# Varying a helical minibinder against an Acetobacteraceae phasin

The target is a phasin protein from Acetobacteraceae: MSRSPAADLAPLIKLLQAGVPPARAAAEFSRVLAIWTAELKDDGEQLQERLSGLAEQMTTGIEEMHEGIAEASDKGKPTLRRILATHEAVLDEVRKAQGAG

The starting design is an 88-residue minibinder: MSRREKVRKLVDKVLEKYKGKLDLESVREAIREIAREVLKEENDADVAATKVYSRFADLYEEQGGDLSYDEIYDLIFEEFFEVREEME

Folding the sequences together gives this model.
């Protein structure tokens, strides 16, 4: 059954926004990567295009979280820092996948 | 005026309207009112919700609200996602 890239990413996006422990979110990215790698085994250019799109989206979100942390009071910062850490861990994995290709 | 300044002023305005109304239903309605305006200019609900959280949570806490910062973040995100779907 064929799914769109957005549908493949939806579970990961929910984990990122919940700020789950980094290993849990990294595991979900690994699942998405396995799906995309199998679907696109003879189309590395499209695989890299999907990874680049995800990296760009996550970079934008990380930038917004840094701005939000700067604006928030000391009491408001820890929530954003937790969510930021989850995003950074997954972005690291995305970039490793880009470099492995 | 920057988008972030617009968001801060909107949050201040809406929370003044809802001042002293700390029950969950009133808080959700305040968030939804904010979301309807912010999502007109910011299509990415994640970015929009984060901008709102940074001001909303502090004002809510200042009024003596019972929800934690984590709970307020989750509630803001939930309501923004729902409002975006309604606007589509």

The site is largely helical. Target Glu64, Glu67 and Glu71 form an acidic edge facing Arg4 and Arg8 on binder helix 1. Binder helices 3 and 4 cover target Gly68 and Gly76 and the hydrophobic side chains of target Met65, Leu80 and Ile83, with target Gln17, Thr79 and Arg82 offering polar partners.

All structures and binding outcomes here are computed predictions, not measurements. Each trial mutates the parent sequence, meaning the best binder so far. Residues belong to the binder unless marked as the target's.

## Trial 1: Ala45Ile and Asp46Gln

With Ala45Ile and Asp46Gln, the design is predicted to bind more tightly and becomes the parent sequence. On helix 3, Ile45 grazes target Gln17, where alanine had no stable contact. Gln46 trades the aspartate's hydrogen bond to that residue for light contact with target Gln17, Met65, Ile83 and His87. Longer, uncharged side chains may suit this partly hydrophobic patch, though either mutation could be responsible.

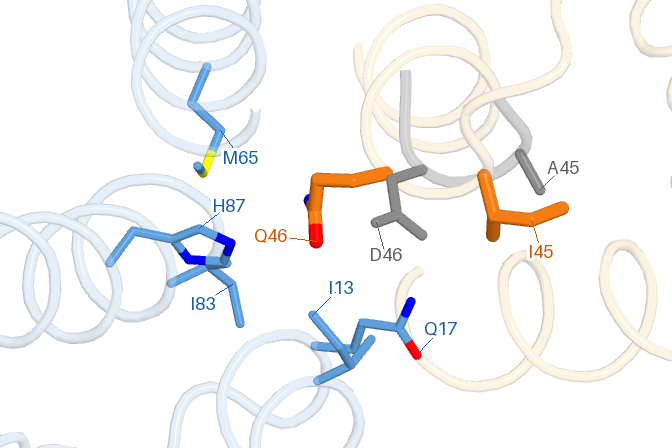
Asp46Gln and Ala45Ile, with old side chains in gray, new ones in orange, and target Ile13, Gln17, Met65, Ile83 and His87 in blue. In every panel, a dashed line is a polar contact in that particular model; some don't hold up in repeat predictions, and the text doesn't count them.

## Trial 2: Ala49Ile and Lys51Arg

Ala49Ile and Lys51Arg leave predicted binding about the same, and neither is kept. Position 49 makes no lasting contact with either side chain. Arg51, also on helix 3, reproduces the lysine's packing and salt bridge with target Glu64, as befits a swap that preserves charge.

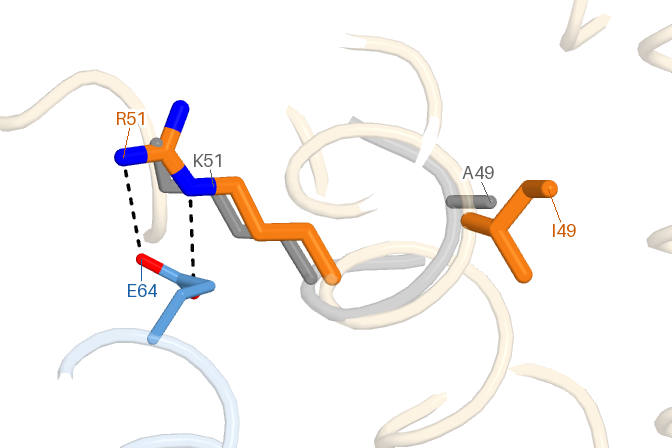
Lys51Arg and Ala49Ile, shown with target Glu64.

## Trial 3: Arg4Tyr and Glu61Tyr

The variant carrying Arg4Tyr and Glu61Tyr is predicted to bind much more weakly and is set aside. Tyr4 lies against target Glu67, Gly68 and Glu71 but cannot replace the arginine's salt bridges to the acidic edge. On helix 3, Tyr61 loses the salt bridge to target Lys75. Poorer charge pairing is the likely cost, and Thr50 and Lys51 also lose their packing against target Glu64.

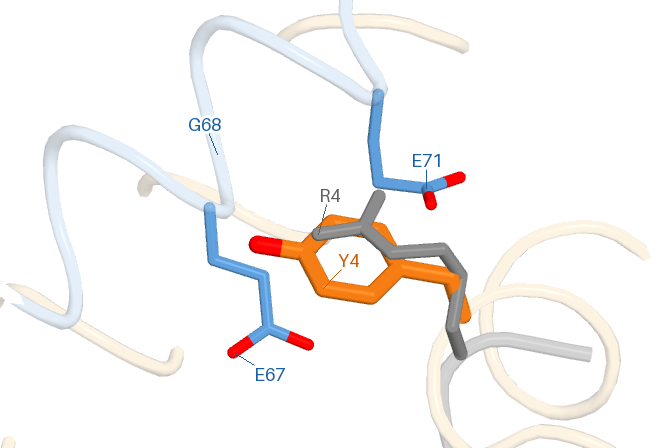
Arg4Tyr near target Glu67, Gly68 and Glu71, with the old binder laid onto the new pose.

## Trial 4: Asp44Asn, Ser54Val and Phe77Ala

Together, Asp44Asn, Ser54Val and Phe77Ala tighten predicted binding, and all are carried forward. In the loop before helix 3, Asn44 turns a glancing contact with target Gln57 into a hydrogen bond to its backbone. Val54 gives up the serine's hydrogen bond but still rests on target Gly68 and Glu71, while Ala77 on helix 4 keeps contact with target Gln17. Ile45 and Gln46 also settle against the target, so the benefit may come from a better overall fit.

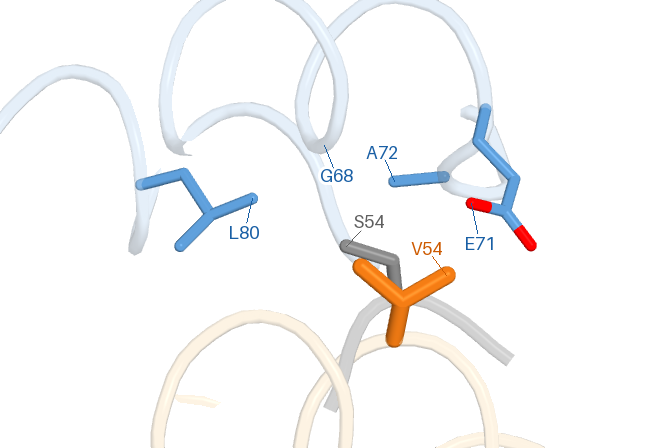
Ser54Val beside target Gly68, Glu71, Ala72 and Leu80.

## Trial 5: Tyr69Gln and Asp70Pro

Tyr69Gln with Asp70Pro gives far weaker predicted binding, so the parent sequence stands. On helix 4, Tyr69 had covered target Lys75 and Gly76, while Asp70 hydrogen-bonded to target Thr79 and paired with target Arg82. The variant cannot be placed reliably, so its contacts are unknown. Proline lacks an amide hydrogen and may disrupt the backbone hydrogen bond at position 70.

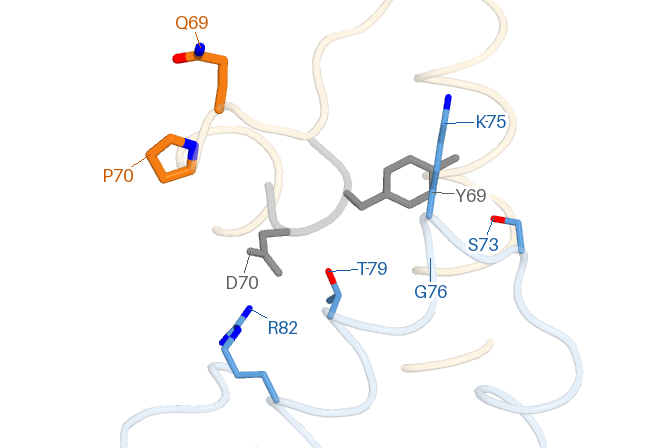
Tyr69Gln and Asp70Pro laid onto the earlier design's pose, near target Lys75, Gly76, Thr79 and Arg82.

## Trial 6: Val47His, Asp58Leu and Ala77Ser

After Val47His, Asp58Leu and Ala77Ser, the design is predicted to bind much more weakly and is dropped. His47 still meets target Glu64 but loses the valine's contact with target Thr60. Leu58 forfeits a hydrogen bond to target Ser73, and Ser77 only brushes target Gln17. Asn44 loses its hydrogen bond too, suggesting that the start of helix 3 sits less well.

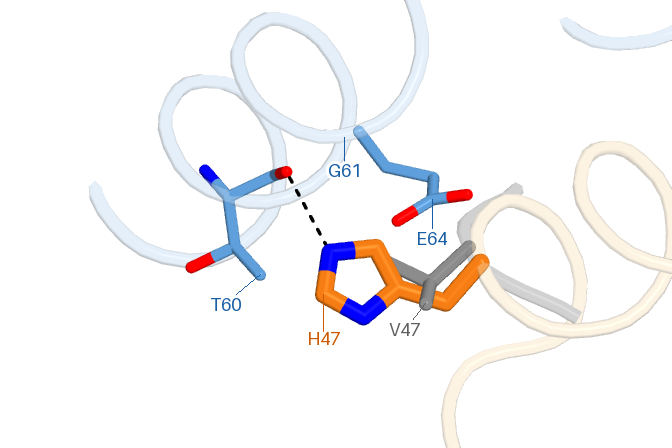
Val47His with target Thr60, Gly61 and Glu64.

## Trial 7: Tyr53Phe and Tyr69Arg

Predicted binding hardly changes with Tyr53Phe and Tyr69Arg, which are not retained. Phe53 loses the hydrogen bond to the backbone of target Gly76, yet its ring still covers target Gly76, Thr79 and Leu80. Arg69 lies along target Lys75 and Gly76 as tyrosine did. The hydroxyl at position 53 appears dispensable here.

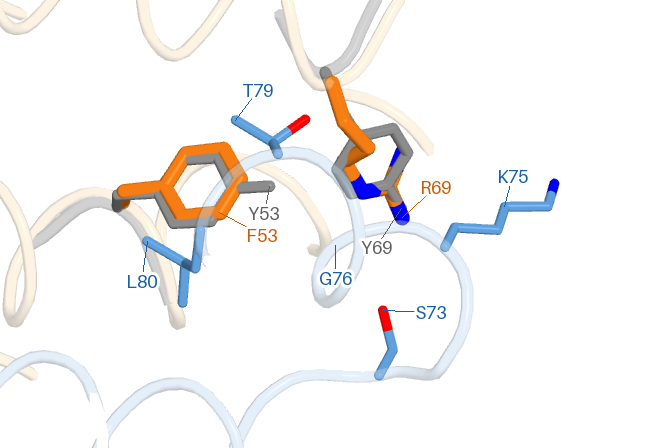
Tyr53Phe and Tyr69Arg near target Lys75, Gly76, Thr79 and Leu80.

## Trial 8: Gln46Ser and Val54Arg

Gln46Ser and Val54Arg weaken predicted binding and are discarded. Ser46 preserves hydrogen bonds to target Gln17 and His87 but loses the glutamine's packing against target Gly61, Met65 and His87. Arg54 gains a salt bridge to target Glu71 while leaving target Gly68. The new charge pair apparently cannot make up for the lost packing.

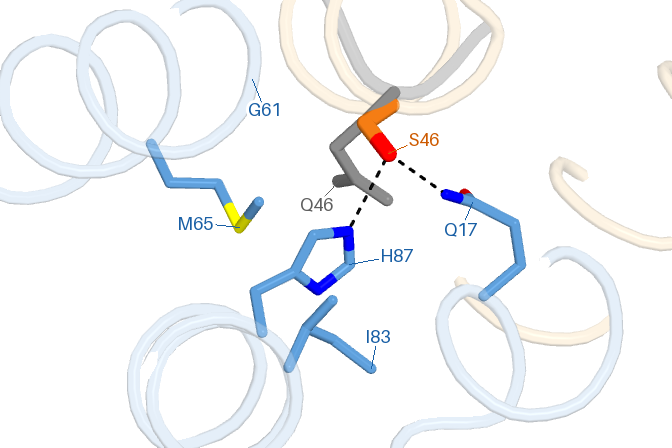
Gln46Ser among target Gln17, Gly61, Met65, Ile83 and His87.

## Trial 9: Val47Glu and Asp70Thr

With Val47Glu and Asp70Thr, the design is predicted to bind more weakly, and the parent sequence stays. Glu47 leaves target Thr60 and brings a negative charge close to target Glu64, a plausible source of repulsion. Thr70 still hydrogen-bonds to target Thr79, but the salt bridges from positions 70 and 74 to target Arg82 disappear.

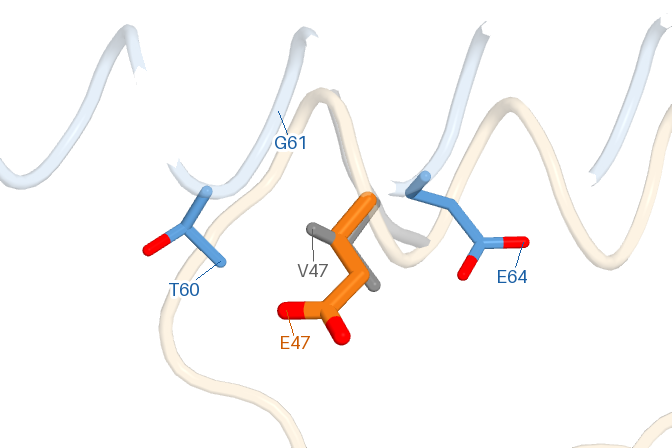
Val47Glu beside target Thr60, Gly61 and Glu64.

## Trial 10: Ile45Val, Val47Thr and Ala77Phe

Ile45Val, Val47Thr and Ala77Phe make predicted binding far weaker, and none is kept. Val45 loses contact with target Gln17, which Phe77 touches as alanine did. Thr47 hydrogen-bonds to target Glu64 but leaves target Thr60. Elsewhere, Arg4 loses its salt bridges to target Glu64 and Glu67, and Asn44 its hydrogen bond, so the cost may reflect a wider shift.

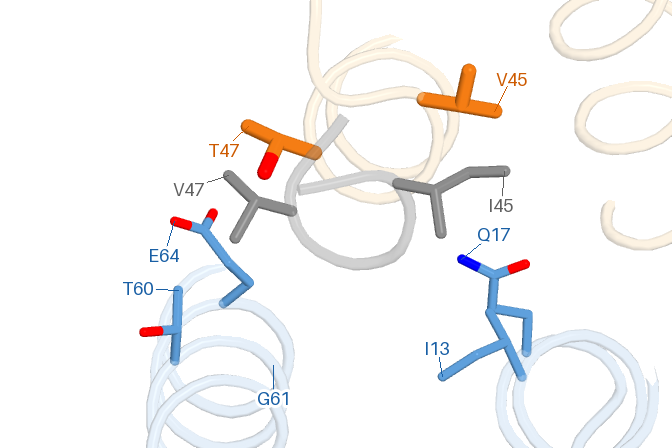
Val47Thr and Ile45Val with target Ile13, Gln17, Thr60 and Glu64.

## Trial 11: Ile45Val and Tyr69Ala

The Ile45Val and Tyr69Ala variant is predicted to bind about as tightly as the parent sequence, which remains in place. This time Val45 maintains contact with target Gln17, suggesting that it did not cause the previous loss alone. Ala69 only skims target Lys75, Gly76 and Thr79, so the tyrosine's packing seems inessential.

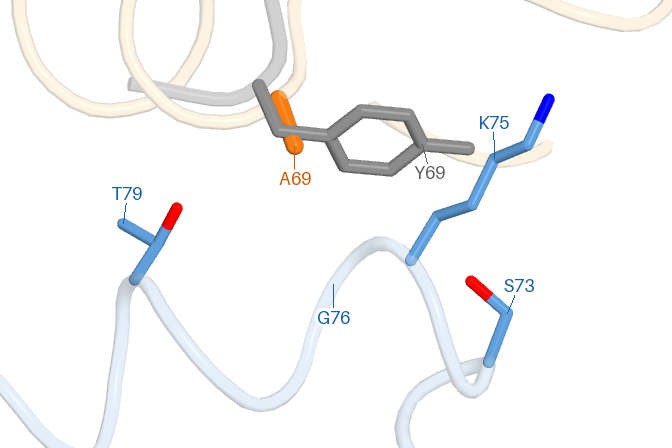
Tyr69Ala near target Ser73, Lys75, Gly76 and Thr79.

## Trial 12: Ala49Ile and Asp58His

Ala49Ile and Asp58His yield a design predicted to bind more tightly, which becomes the parent sequence. Ile49 rests against target Gln17, which alanine only grazed, while His58 gives up the hydrogen bond to target Ser73. Target Gln17 also gains packing from Phe81 and a hydrogen bond from the Ala77 backbone, though Ile45 eases away. Ile49 made no stable contact in trial 2, so its value may depend on its surroundings, and His58 could also contribute.

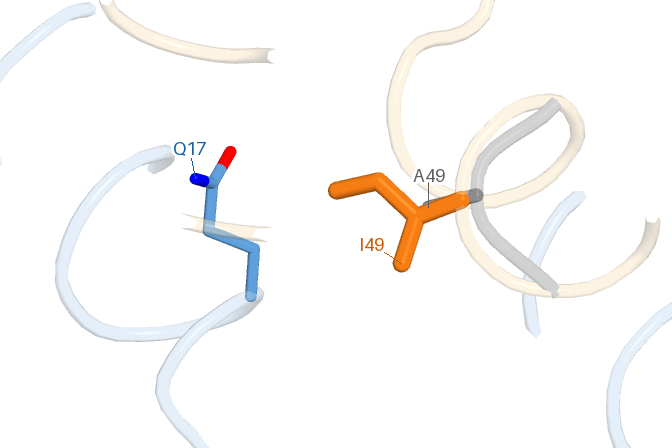
Ala49Ile beside target Gln17.

## Trial 13: Ile45Tyr and Gln46Trp

Predicted binding is much weaker with Ile45Tyr and Gln46Trp, and both are dropped. Tyr45 makes fuller contact with target Ile13 and Gln17, and Trp46 extends to target Leu16, Gln57 and Met58. However, Ile49 loses its packing, and Tyr73 and Ala77 their hydrogen bonds, all at target Gln17. The added bulk may displace these neighbors.

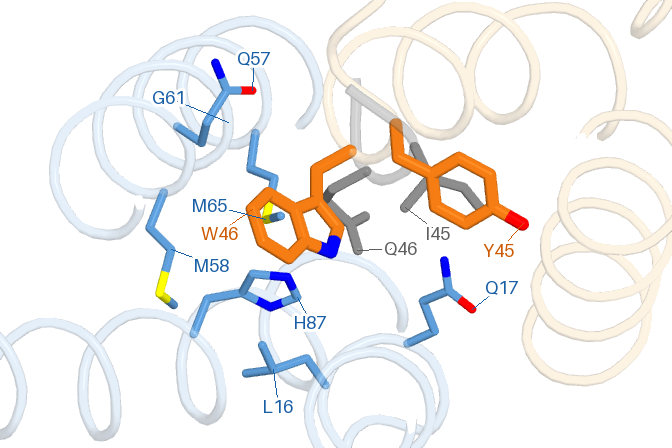
Gln46Trp and Ile45Tyr among target Leu16, Gln17, Gln57, Met58, Met65 and His87.

## Trial 14: Ile49Gln, Tyr73Thr and Ala77Asn

Ile49Gln, Tyr73Thr and Ala77Asn have little net effect on predicted binding and are not adopted. Thr73 touches only target Thr79, whereas tyrosine also reached target Gln17, Leu80 and Ile83. New hydrogen bonds may compensate, from Gln49 to target Gln17 and from Asn77 to the backbone of target Lys14. Gln46 shifts from its previous partners to target Ile13, Gln17 and Gln57.

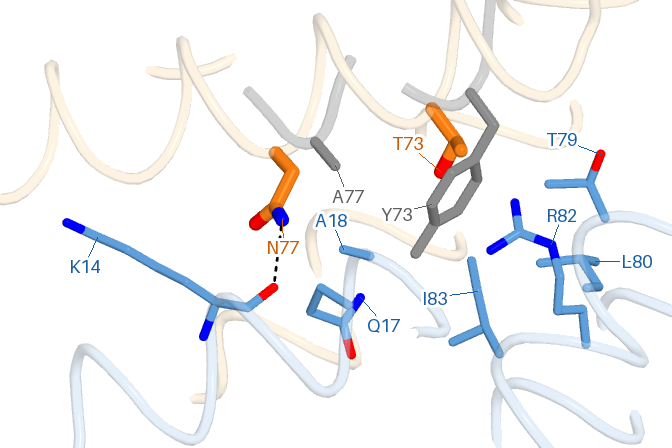
Tyr73Thr and Ala77Asn with target Lys14, Gln17, Thr79, Leu80 and Ile83.

## Trial 15: Tyr69Ile and Tyr73Phe

Carrying Tyr69Ile and Tyr73Phe, the design is predicted to bind more weakly and is set aside. Ile69 retains target Lys75 but loses target Ser73 and Gly76. Phe73 still covers target Thr79, Leu80 and Ile83 but loses the hydrogen bond and packing at target Gln17. Gln46 shifts as in trial 14, here perhaps without enough compensating contacts.

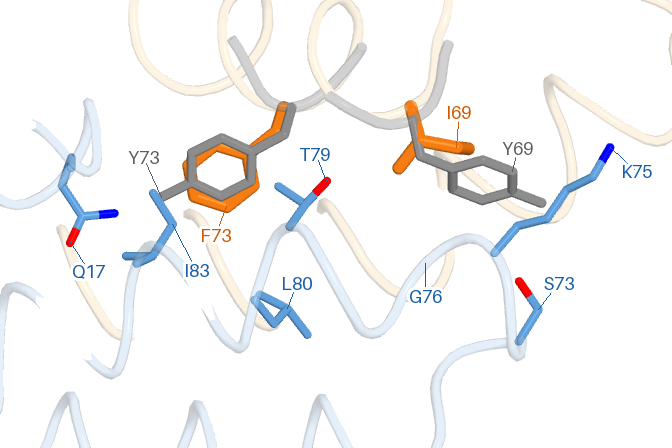
Tyr73Phe and Tyr69Ile near target Gln17, Ser73, Lys75, Thr79 and Ile83.

## Trial 16: Asp70Lys and Phe81Tyr

Asp70Lys and Phe81Tyr leave predicted binding essentially unchanged, so the parent sequence stands. Tyr81, on helix 4, lies against target Lys14 and Gln17 just as phenylalanine did. Lys70 loses the hydrogen bonds to target Thr79 and replaces the salt bridge to target Arg82 with a nearby like charge. The contacts do not explain why this is tolerated.

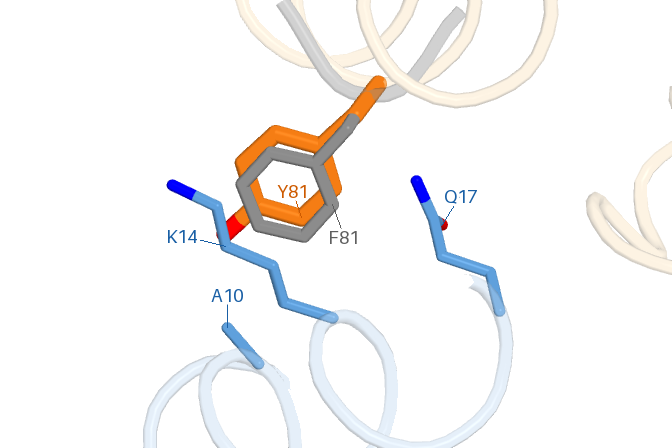
Phe81Tyr beside target Ala10, Lys14 and Gln17.

## Trial 17: Tyr69Gln, Asp70Tyr and Tyr73Leu

Combining Tyr69Gln, Asp70Tyr and Tyr73Leu weakens predicted binding, and the mutations are not kept. Gln69 preserves the packing but loses the hydrogen bond to target Ser73. Tyr70 exchanges polar bonds with target Thr79 and Arg82 for packing, and hydrogen-bonds to the backbone of target Ala18. Leu73 loses target Gln17 and Leu80, and Gln46 shifts again. The new contacts apparently do not offset these losses.

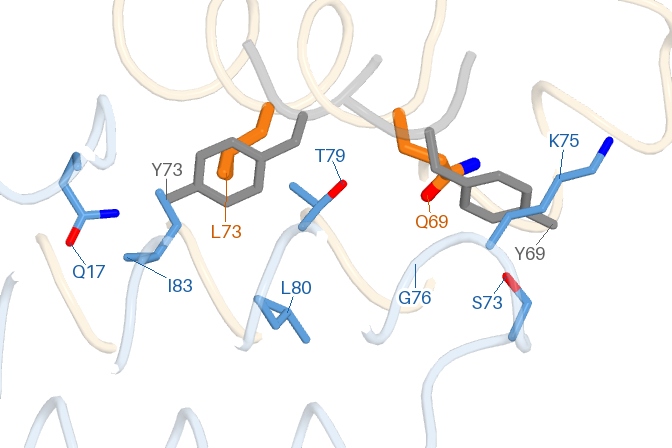
Tyr73Leu and Tyr69Gln with target Gln17, Ser73, Lys75, Thr79, Leu80 and Ile83.

## What this target wants from a binder

The best design in the series comes from trial 12: MSRREKVRKLVDKVLEKYKGKLDLESVREAIREIAREVLKEENNIQVAITKVYVRFAHLYEEQGGDLSYDEIYDLIAEEFFEVREEME

It carries Asp44Asn, Ala45Ile, Asp46Gln, Ala49Ile, Ser54Val, Asp58His and Phe77Ala. Its interface is modelled with confidence, and it is predicted to bind much more tightly than the starting design.

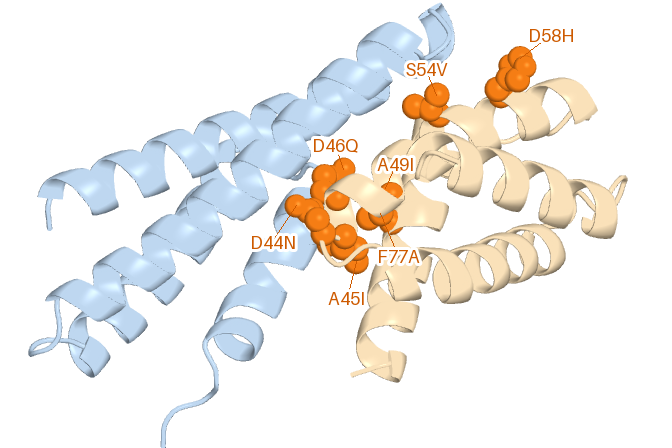
The final complex, with the target in pale blue, the binder in pale orange and side chains that differ from the start as orange spheres.

Because the mutations came in groups, preferences at single positions are inferences. The predictions favor positive charge facing the target's acidic edge, especially Arg4. Along helix 3 and its preceding loop, they favor uncharged side chains of moderate size: Asn44 at target Gln57, Gln46 against target Met65 and His87, Val47 on target Thr60 and Glu64, and Val54 over target Gly68. An aromatic ring at position 53 covers target Gly76, Thr79 and Leu80, while Ile49, Tyr73, Ala77 and Phe81 surround target Gln17.

Positions 58, 69 and 70 can give up contacts in some combinations, whereas replacing Tyr73 is tolerated only alongside new polar contacts at 49 and 77. The predictions disfavor combinations that remove the charges at 4 and 61, put bulky aromatics at 45 and 46, place polar or acidic residues at 47, pair serine at 46 with arginine at 54, or introduce proline at 70.